User: The target is a PilZ domain-containing protein from Alphaproteobacteria.

Target sequence: MIWNYVREQKPRATNRRRYRRHTVAQMRAEIDQTKARIQDISEASVRVIGAPSWLVPGQGIAMRLIFPTPKKEIRIPIYGQVLRRSEIGLIVIYSRPLDHWSISFKTLIDAGHNLVSA

Starting minibinder sequence: SPEQEAERYRNFTPRGKKFFYDAMLEYIQKSKAEGASPKLLESIKEYIRRAAMDPEYLAELIAEIDS

This is the structural model for those sequences.
Amino acid sequence: MIWNYVREQKPRATNRRRYRRHTVAQMRAEIDQTKARIQDISEASVRVIGAPSWLVPGQGIAMRLIFPTPKKEIRIPIYGQVLRRSEIGLIVIYSRPLDHWSISFKTLIDAGHNLVSA
Amino acid sequence: SPEQEAERYRNFTPRGKKFFYDAMLEYIQKSKAEGASPKLLESIKEYIRRAAMDPEYLAELIAEIDS
């Protein structure tokens, strides 16, 4: 079919790398007293549905990420910044909460997928 | 970067700073109760230092880790 991936992409001025995004059923976030859903997540950003409406781009934000696993929920506090609000949710970039987060993150994501694939 | 992470914390409301403090305190207490290694506890210290938290909040969290 069509492939229009010619040299159209000049370097983008972004340090938010193209980390793979994952969708895990029943993944949630807690923002203050609000319980929200996570639509998808990468090791550097998260898309949240149902976040408080007053959150705007640039706002500092803390939340708990709630990863479902077969044994228990794993609740990880993170801090970050609202990148944008769109029709498909609130996009938050966040600081890695653990040394070797790439490894821990993948382990948590894989555990959540085992719930779905069972 | 450290500067970007410090900027994120500076853009918090007081309520957001309190929420992060409470969430970190809970995480530290649960981690210790589950037998967290010294390595994990040190990584948590580094994490909260990177956040450039209010000095009083930071001191209280460090004391909890070391208690």
């Amino acid at each position: 079919m069509i492939w229009n991936y010619v040299r159209e992409q000049k370097p983008r001025a972004t340090n938010r790398r193209r980390y793979r995004r994952h969708t895990v059923a029943q993944m949630r976030a807690e923002i203050d007293q609000t319980k929200a859903r996570i639509q998808d997540i990468s090791e550097a950003s998260v898309r949240v549905i149902g976040a408080p409406s007053w959150l705007v781009p640039g706002q500092g934000i803390a939340m708990r990420l709630i990863f479902p696993t077969p044994k228990k929920e794993i609740r990880i506090p993170i801090y970050g910044q609202v990148l944008r609000r769109s029709e498909i949710g609130l996009i938050v970039i966040y600081s890695r909460p653990l040394d070797h987060w790439s490894i821990s993150f993948k382990t948590l994501i894989d555990a959540g997928h085992n719930l779905v694939s069972a | 970067s450290p500067e970007q992470e410090a900027e994120r914390y500076r853009n918090f409301t007081p309520r957001g700073k309190k929420f992060f403090y409470d969430a970190m305190l809970e995480y530290i207490q649960k981690s210790k109760a589950e037998g967290a290694s010294p390595k994990l506890l040190e990584s948590i210290k580094e994490y909260i230092r990177r956040a450039a938290m209010d000095p009083e909040y930071l001191a209280e969290l460090i004391a909890e880790i070391d208690s």

Reply: All structures and outcomes here come from computation, and none reflects a measured affinity.

User: What does Glu26→Phe do in the binder's second helix?

Reply: Predicted affinity is far lower, and the replacement is dropped. Glu26 forms salt bridges with the target's Arg64 and Arg75, which an uncharged ring cannot do. Losing that pairing is a plausible cause, but the variant has no reliably modelled position on the target, so its contacts are unknown.

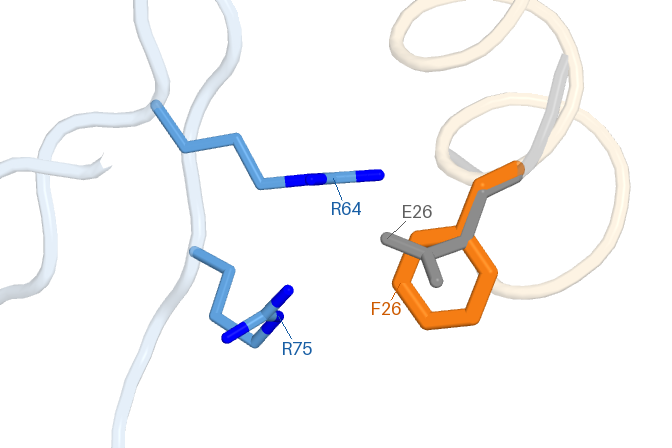
Glu26→Phe, overlaid on the earlier design's pose near Arg64 and Arg75, with the old side chain gray, the new one orange and target residues blue. The close-ups each come from a single predicted structure, whose polar contacts are dashed; the description keeps to bonds found in a majority of the models.

User: And Tyr47→Phe, in the third helix?

Reply: This variant ranks about level with the start, which stays in place. Removing the hydroxyl costs hydrogen bonds to the target's backbone at Pro77 and Tyr79, but the ring still lies against Tyr79, Arg96 and Pro97 and adds contact with Pro77, Ile78 and Ser95. The hydroxyl appears dispensable.

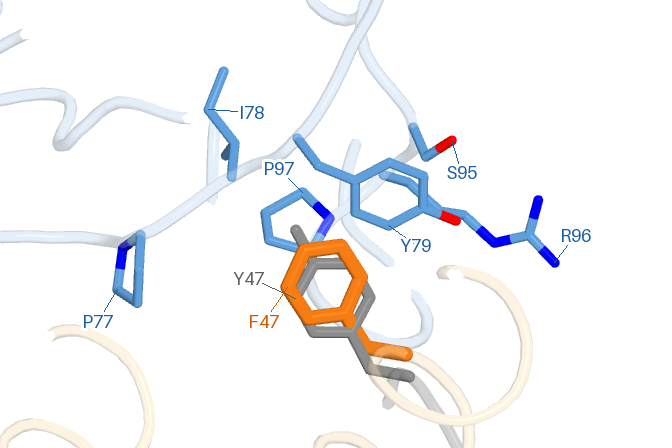
Tyr47→Phe beside target residues Pro77 to Tyr79 and Ser95 to Pro97.

User: What about Glu34→Asn, in the second helix?

Reply: Predicted binding is improved, making this the best design so far. Glu34 has a salt bridge with the target's Lys72, whereas the shorter, neutral asparagine only grazes it. The binder's Lys30 also trades one like-charged target neighbor, Lys72, for another, Arg75. These changes do not readily explain the gain.

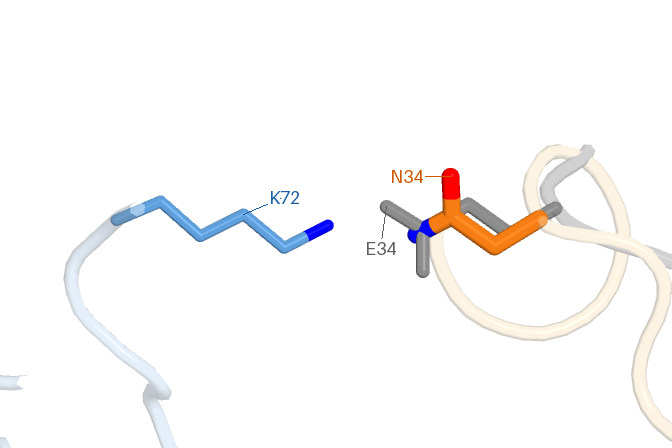
Glu34→Asn with the target's Lys72.

User: With Asn34 in place, how does Asn11→Asp fare in the first helix?

Reply: It ranks lower, so Asn11 stays. The backbone of Asn11 hydrogen-bonds to the target's Gln59 and to the backbone of Gly60. Aspartate loses those bonds and only brushes Gly58, Gly60 and Gln81. A negative charge may sit poorly beside the target's backbone carbonyls, loosening the main-chain pairing.

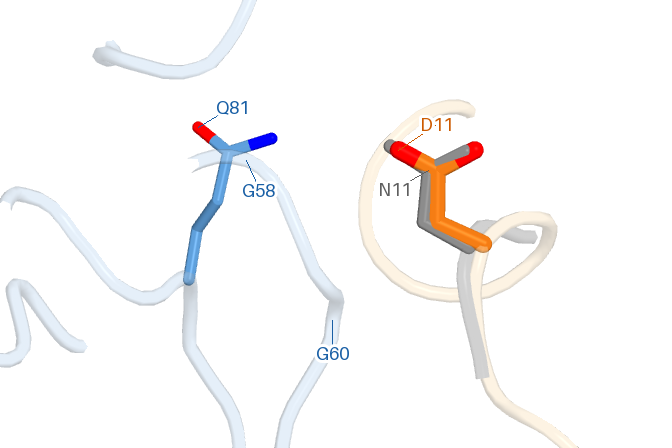
Asn11→Asp near the target's Gly58, Gly60 and Gln81.

User: What happens with Phe20→Met, in the second helix?

Reply: The replacement is computed to be unfavorable and is not kept. Phe20 rests against the target's Ala62, Ile78 and Tyr79, and methionine no longer reaches Ile78. The binder also loses hydrogen bonds from Asn11 to Gly60 and from Tyr47 to Pro77. A flexible, unbranched chain may brace this hydrophobic patch less well.

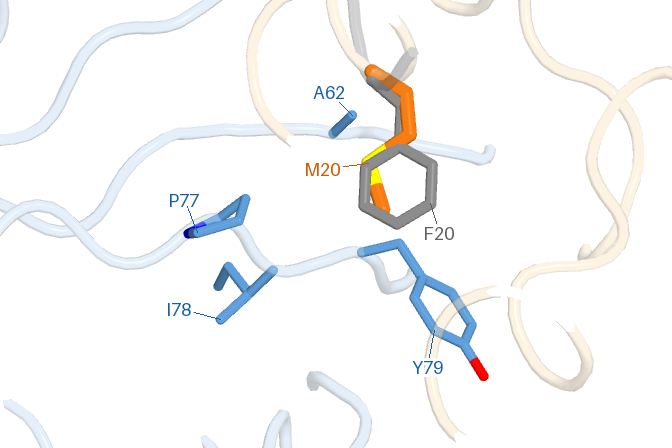
Phe20→Met with the target's Ala62, Pro77, Ile78 and Tyr79.

User: Does Glu5→Gly, in the first helix, change anything?

Reply: Predicted binding is essentially unchanged, and Glu5 is retained. In the best design so far, it only skims the target's Tyr79 and Ser95, and glycine stays faintly in touch with Tyr79. There seems to be little interaction to lose.

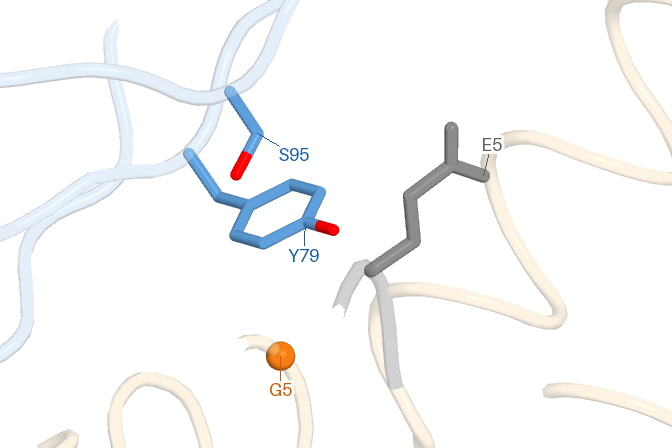
Glu5→Gly near the target's Tyr79 and Ser95.

User: How about Phe12→Tyr, in the loop after the first helix?

Reply: This variant ranks far lower and is discarded. Phe12 fits against the target's Gly60, Ile61, Ala62 and Tyr79. Tyrosine keeps only Gly60 and Ile61, and the binder's neighboring Asn11 loses its backbone bond to Gly60. The likely reading is that this snug, largely nonpolar site cannot accommodate an added hydroxyl.

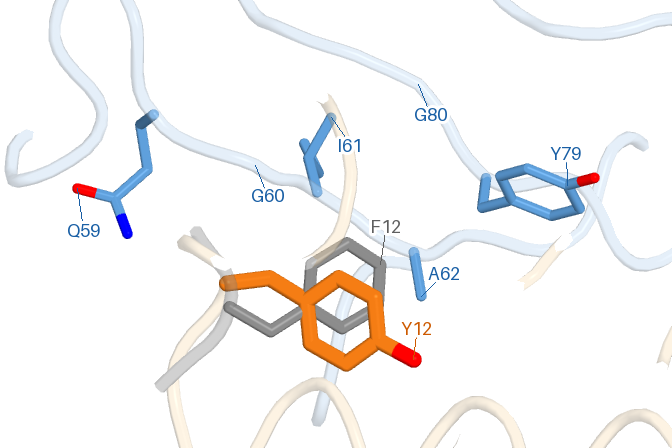
Phe12→Tyr beside target residues Gln59 to Ala62, Tyr79 and Gly80.

User: And Phe19→Leu, in the second helix?

Reply: Predicted affinity is much lower, so Phe19 remains. Its ring spans the target's Asp32, Ala62, Met63 and Arg64, while leucine reaches only Asp32. The backbone bond from the binder's Asn11 to Gln59 also disappears. Leucine is hydrophobic too, but probably lacks the reach and flat face needed to cover this strand.

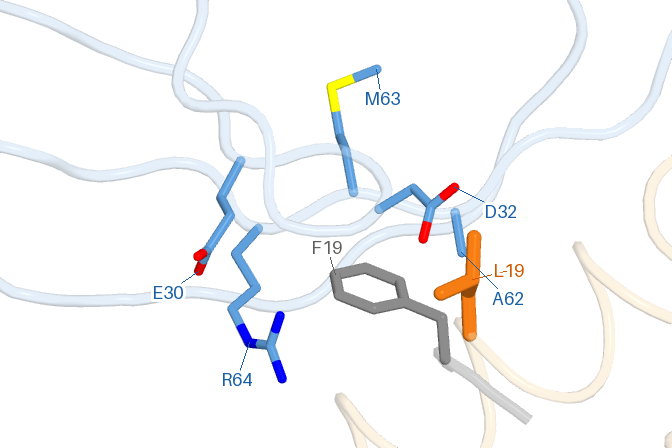
Phe19→Leu with the target's Glu30, Asp32, Ala62, Met63 and Arg64.

User: What does Phe12→Met do in the loop?

Reply: It ranks higher and joins Asn34 in the best design so far. Methionine meets the same target residues as phenylalanine: Gly60, Ile61, Ala62 and Tyr79. The contacts alone therefore do not explain the gain. A pliable nonpolar chain may settle into a tight site more easily than a ring, which would also fit the tyrosine result.

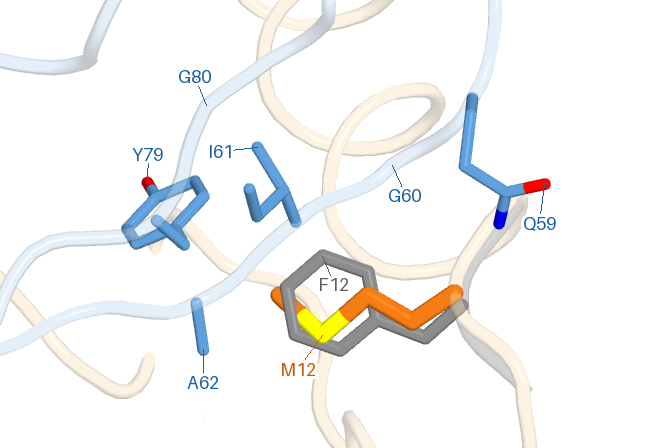
Phe12→Met beside target residues Gln59 to Ala62, Tyr79 and Gly80.

User: On that design, what comes of Tyr47→Asn?

Reply: The ranking hardly moves, and Tyr47 is kept. Asparagine gives up the hydrogen bond to the target's Pro77 and the contacts with Tyr79 and Arg96, touching Pro97 and Leu98 instead. The binder's Met12 also leaves Tyr79, but its Glu5 and Tyr9 now meet that ring, and its Leu40 meets Leu98. These shifts may offset the loss of the aromatic side chain.

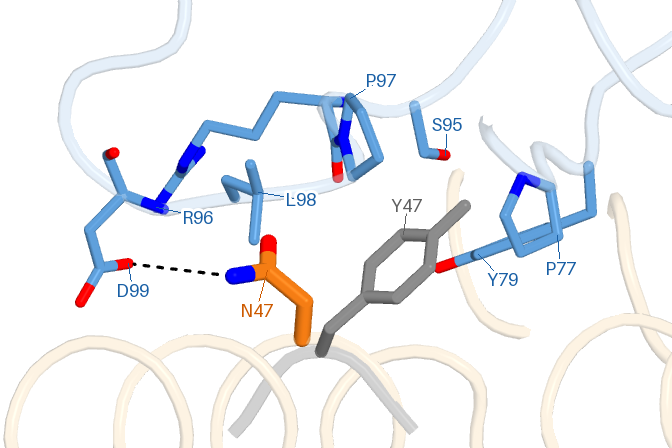
Tyr47→Asn with the target's Pro77, Tyr79 and Ser95 to Asp99.

User: What about Leu40→Ala, in the third helix?

Reply: The replacement is computed to be neutral and is not adopted. Leu40 has only a glancing contact with the target's Leu98, and alanine has no lasting contact at all. The binder's Ser43 loses its hydrogen bond to the backbone of Asp99, suggesting that this edge of the interface contributes little.

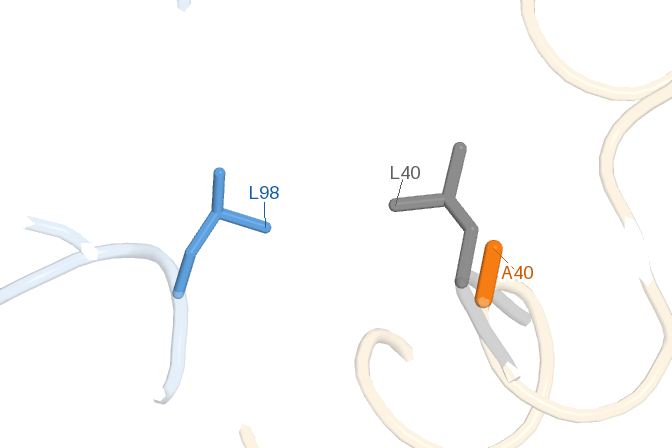
Leu40→Ala near the target's Leu98.

User: How does Asp22→Tyr fare in the second helix?

Reply: Predicted affinity is about the same, so Asp22 stays. Both side chains lie at the fringe of the target's Arg64. The aspartate makes no salt bridge that could be lost, and the ring finds no new surface to cover.

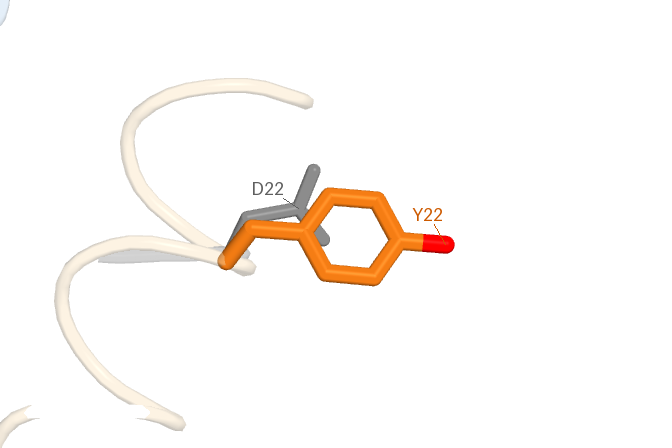
Asp22→Tyr, with no target residue close enough to be drawn.

User: And Phe20→Leu?

Reply: It ranks on a par with the best design so far, which keeps Phe20. Here the ring touches the target's Ala62, Pro77, Ile78 and Tyr79, while leucine holds only Ala62 and Tyr79. Methionine kept those same partners yet ranked lower, so lost contact alone cannot explain that result. Leucine's branched shape may support the surroundings better, although the two were tried on different designs.

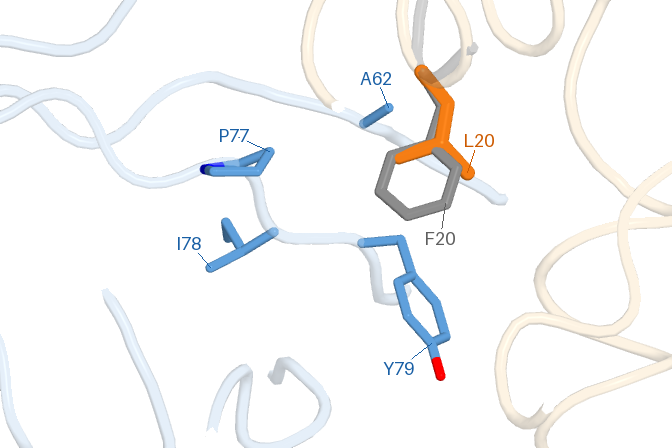
Phe20→Leu with the target's Ala62, Pro77, Ile78 and Tyr79.

User: What does Asn11→Gln do?

Reply: Predicted binding is effectively unchanged, and Asn11 is retained. Glutamine preserves the backbone hydrogen bonds to the target's Gln59 and Gly60. Since aspartate lost them, a neutral amide seems to suit this position better than a negative charge, with some freedom in length.

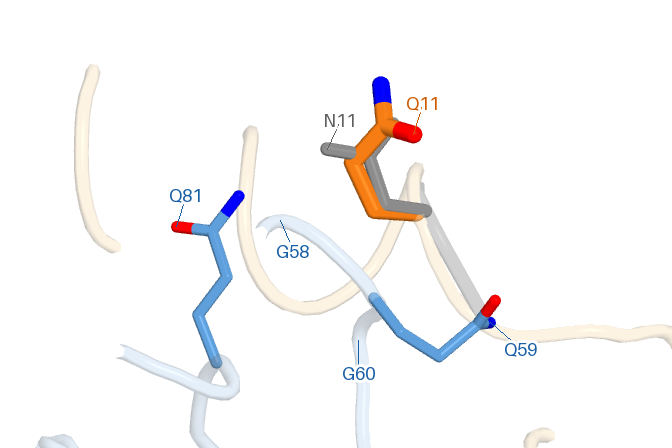
Asn11→Gln near the target's Gly58, Gln59, Gly60 and Gln81.

User: What about Asp22→Ser?

Reply: The variant ranks about the same and is not carried forward. Serine, like aspartate, is only marginally in contact with the target's Arg64. With acidic, aromatic and small polar side chains all faring alike, position 22 appears to matter little.

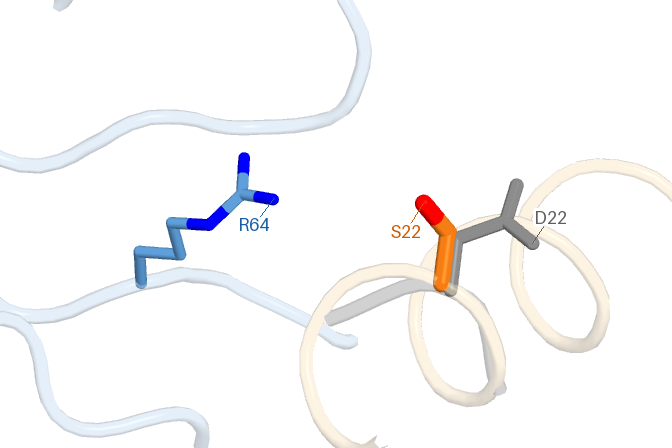
Asp22→Ser near the target's Arg64.

User: How does Ala51→Leu do in the third helix?

Reply: Predicted binding is reduced, so Ala51 stays. Alanine sits against the target's Tyr79 and accepts a hydrogen bond from it through the backbone. Leucine still touches the ring but loses that bond, and the binder also loses links from Asn11 to Gln59, Thr13 to Trp54 and Ser43 to Asp99. The extra bulk probably nudges the binder out of its close fit.

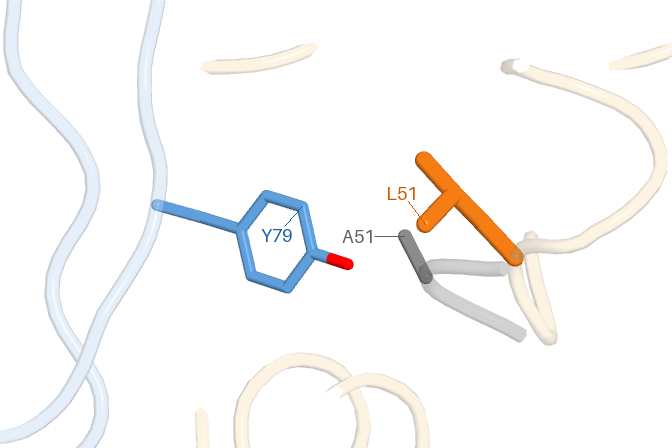
Ala51→Leu against the target's Tyr79.

User: And Glu5→Pro?

Reply: This replacement is computed to make no real difference, and Glu5 remains. Glutamate now rests against the target's Ser95, whereas proline leans on Tyr79. Proline often disrupts helices, but may be tolerated this near the start of one. As with glycine, the negative charge seems unnecessary.

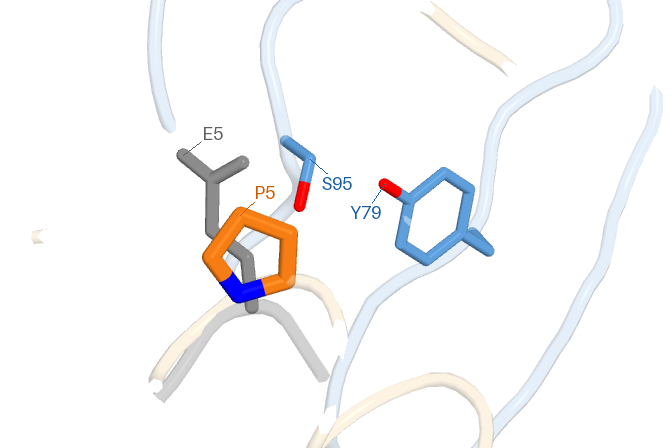
Glu5→Pro near the target's Tyr79 and Ser95.

User: What happens with Arg15→Thr, in the second helix?

Reply: Predicted affinity holds roughly steady, and Arg15 is kept. Arginine lies against the target's Asp32 and forms a salt bridge with it, while the short threonine scarcely reaches it. The pair may be exposed enough that water competes for both charges, leaving little net benefit.

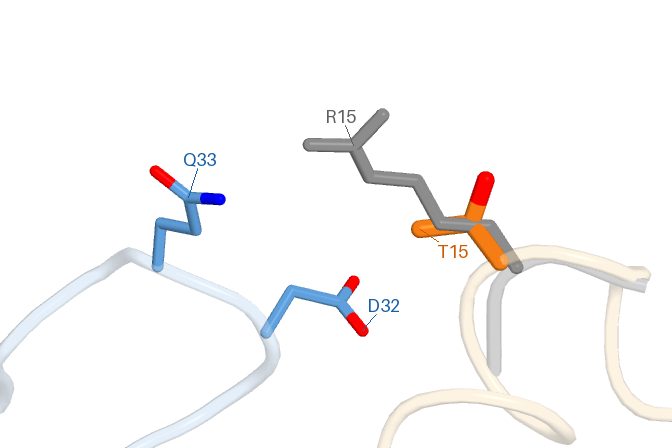
Arg15→Thr near the target's Asp32 and Gln33.

User: Which design is best overall?

Reply: The one carrying Glu34→Asn and Phe12→Met. It ranks far higher than the start, and its interface is predicted with confidence.

Final sequence: SPEQEAERYRNMTPRGKKFFYDAMLEYIQKSKANGASPKLLESIKEYIRRAAMDPEYLAELIAEIDS

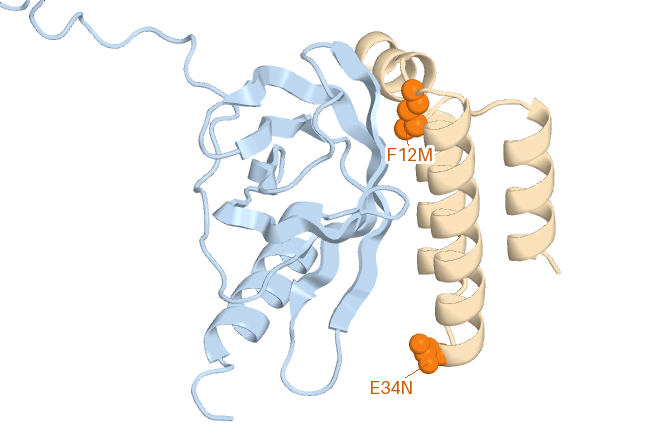
The final complex, with the target pale blue, the binder pale orange and the side chains that differ from the start as orange spheres.

User: What does this target want from a binder?

Reply: The predictions favor close, nonpolar coverage of the target's strands at Gly60 to Arg64 and Pro77 to Tyr79. On the binder, position 12 does best with methionine, position 19 with the broad phenylalanine ring rather than leucine, and position 20 with phenylalanine or leucine rather than methionine.

Around that core, they favor a neutral amide at 11, preserving backbone bonds to the target's Gln59 and Gly60, a small residue at 51 against Tyr79, and glutamate at 26 facing Arg64 and Arg75. Salt bridges are not all equally useful: the one from position 15 appears optional, and position 34 ranks higher with asparagine despite losing its bridge. Positions 5, 22, 40 and 47 tolerate the replacements tried, though none improves the ranking.

The changes to avoid, by these predictions, are a hydroxyl-bearing ring at 12, a smaller side chain at 19, a negative charge at 11, added bulk at 51 and a hydrophobic ring in place of the acid at 26.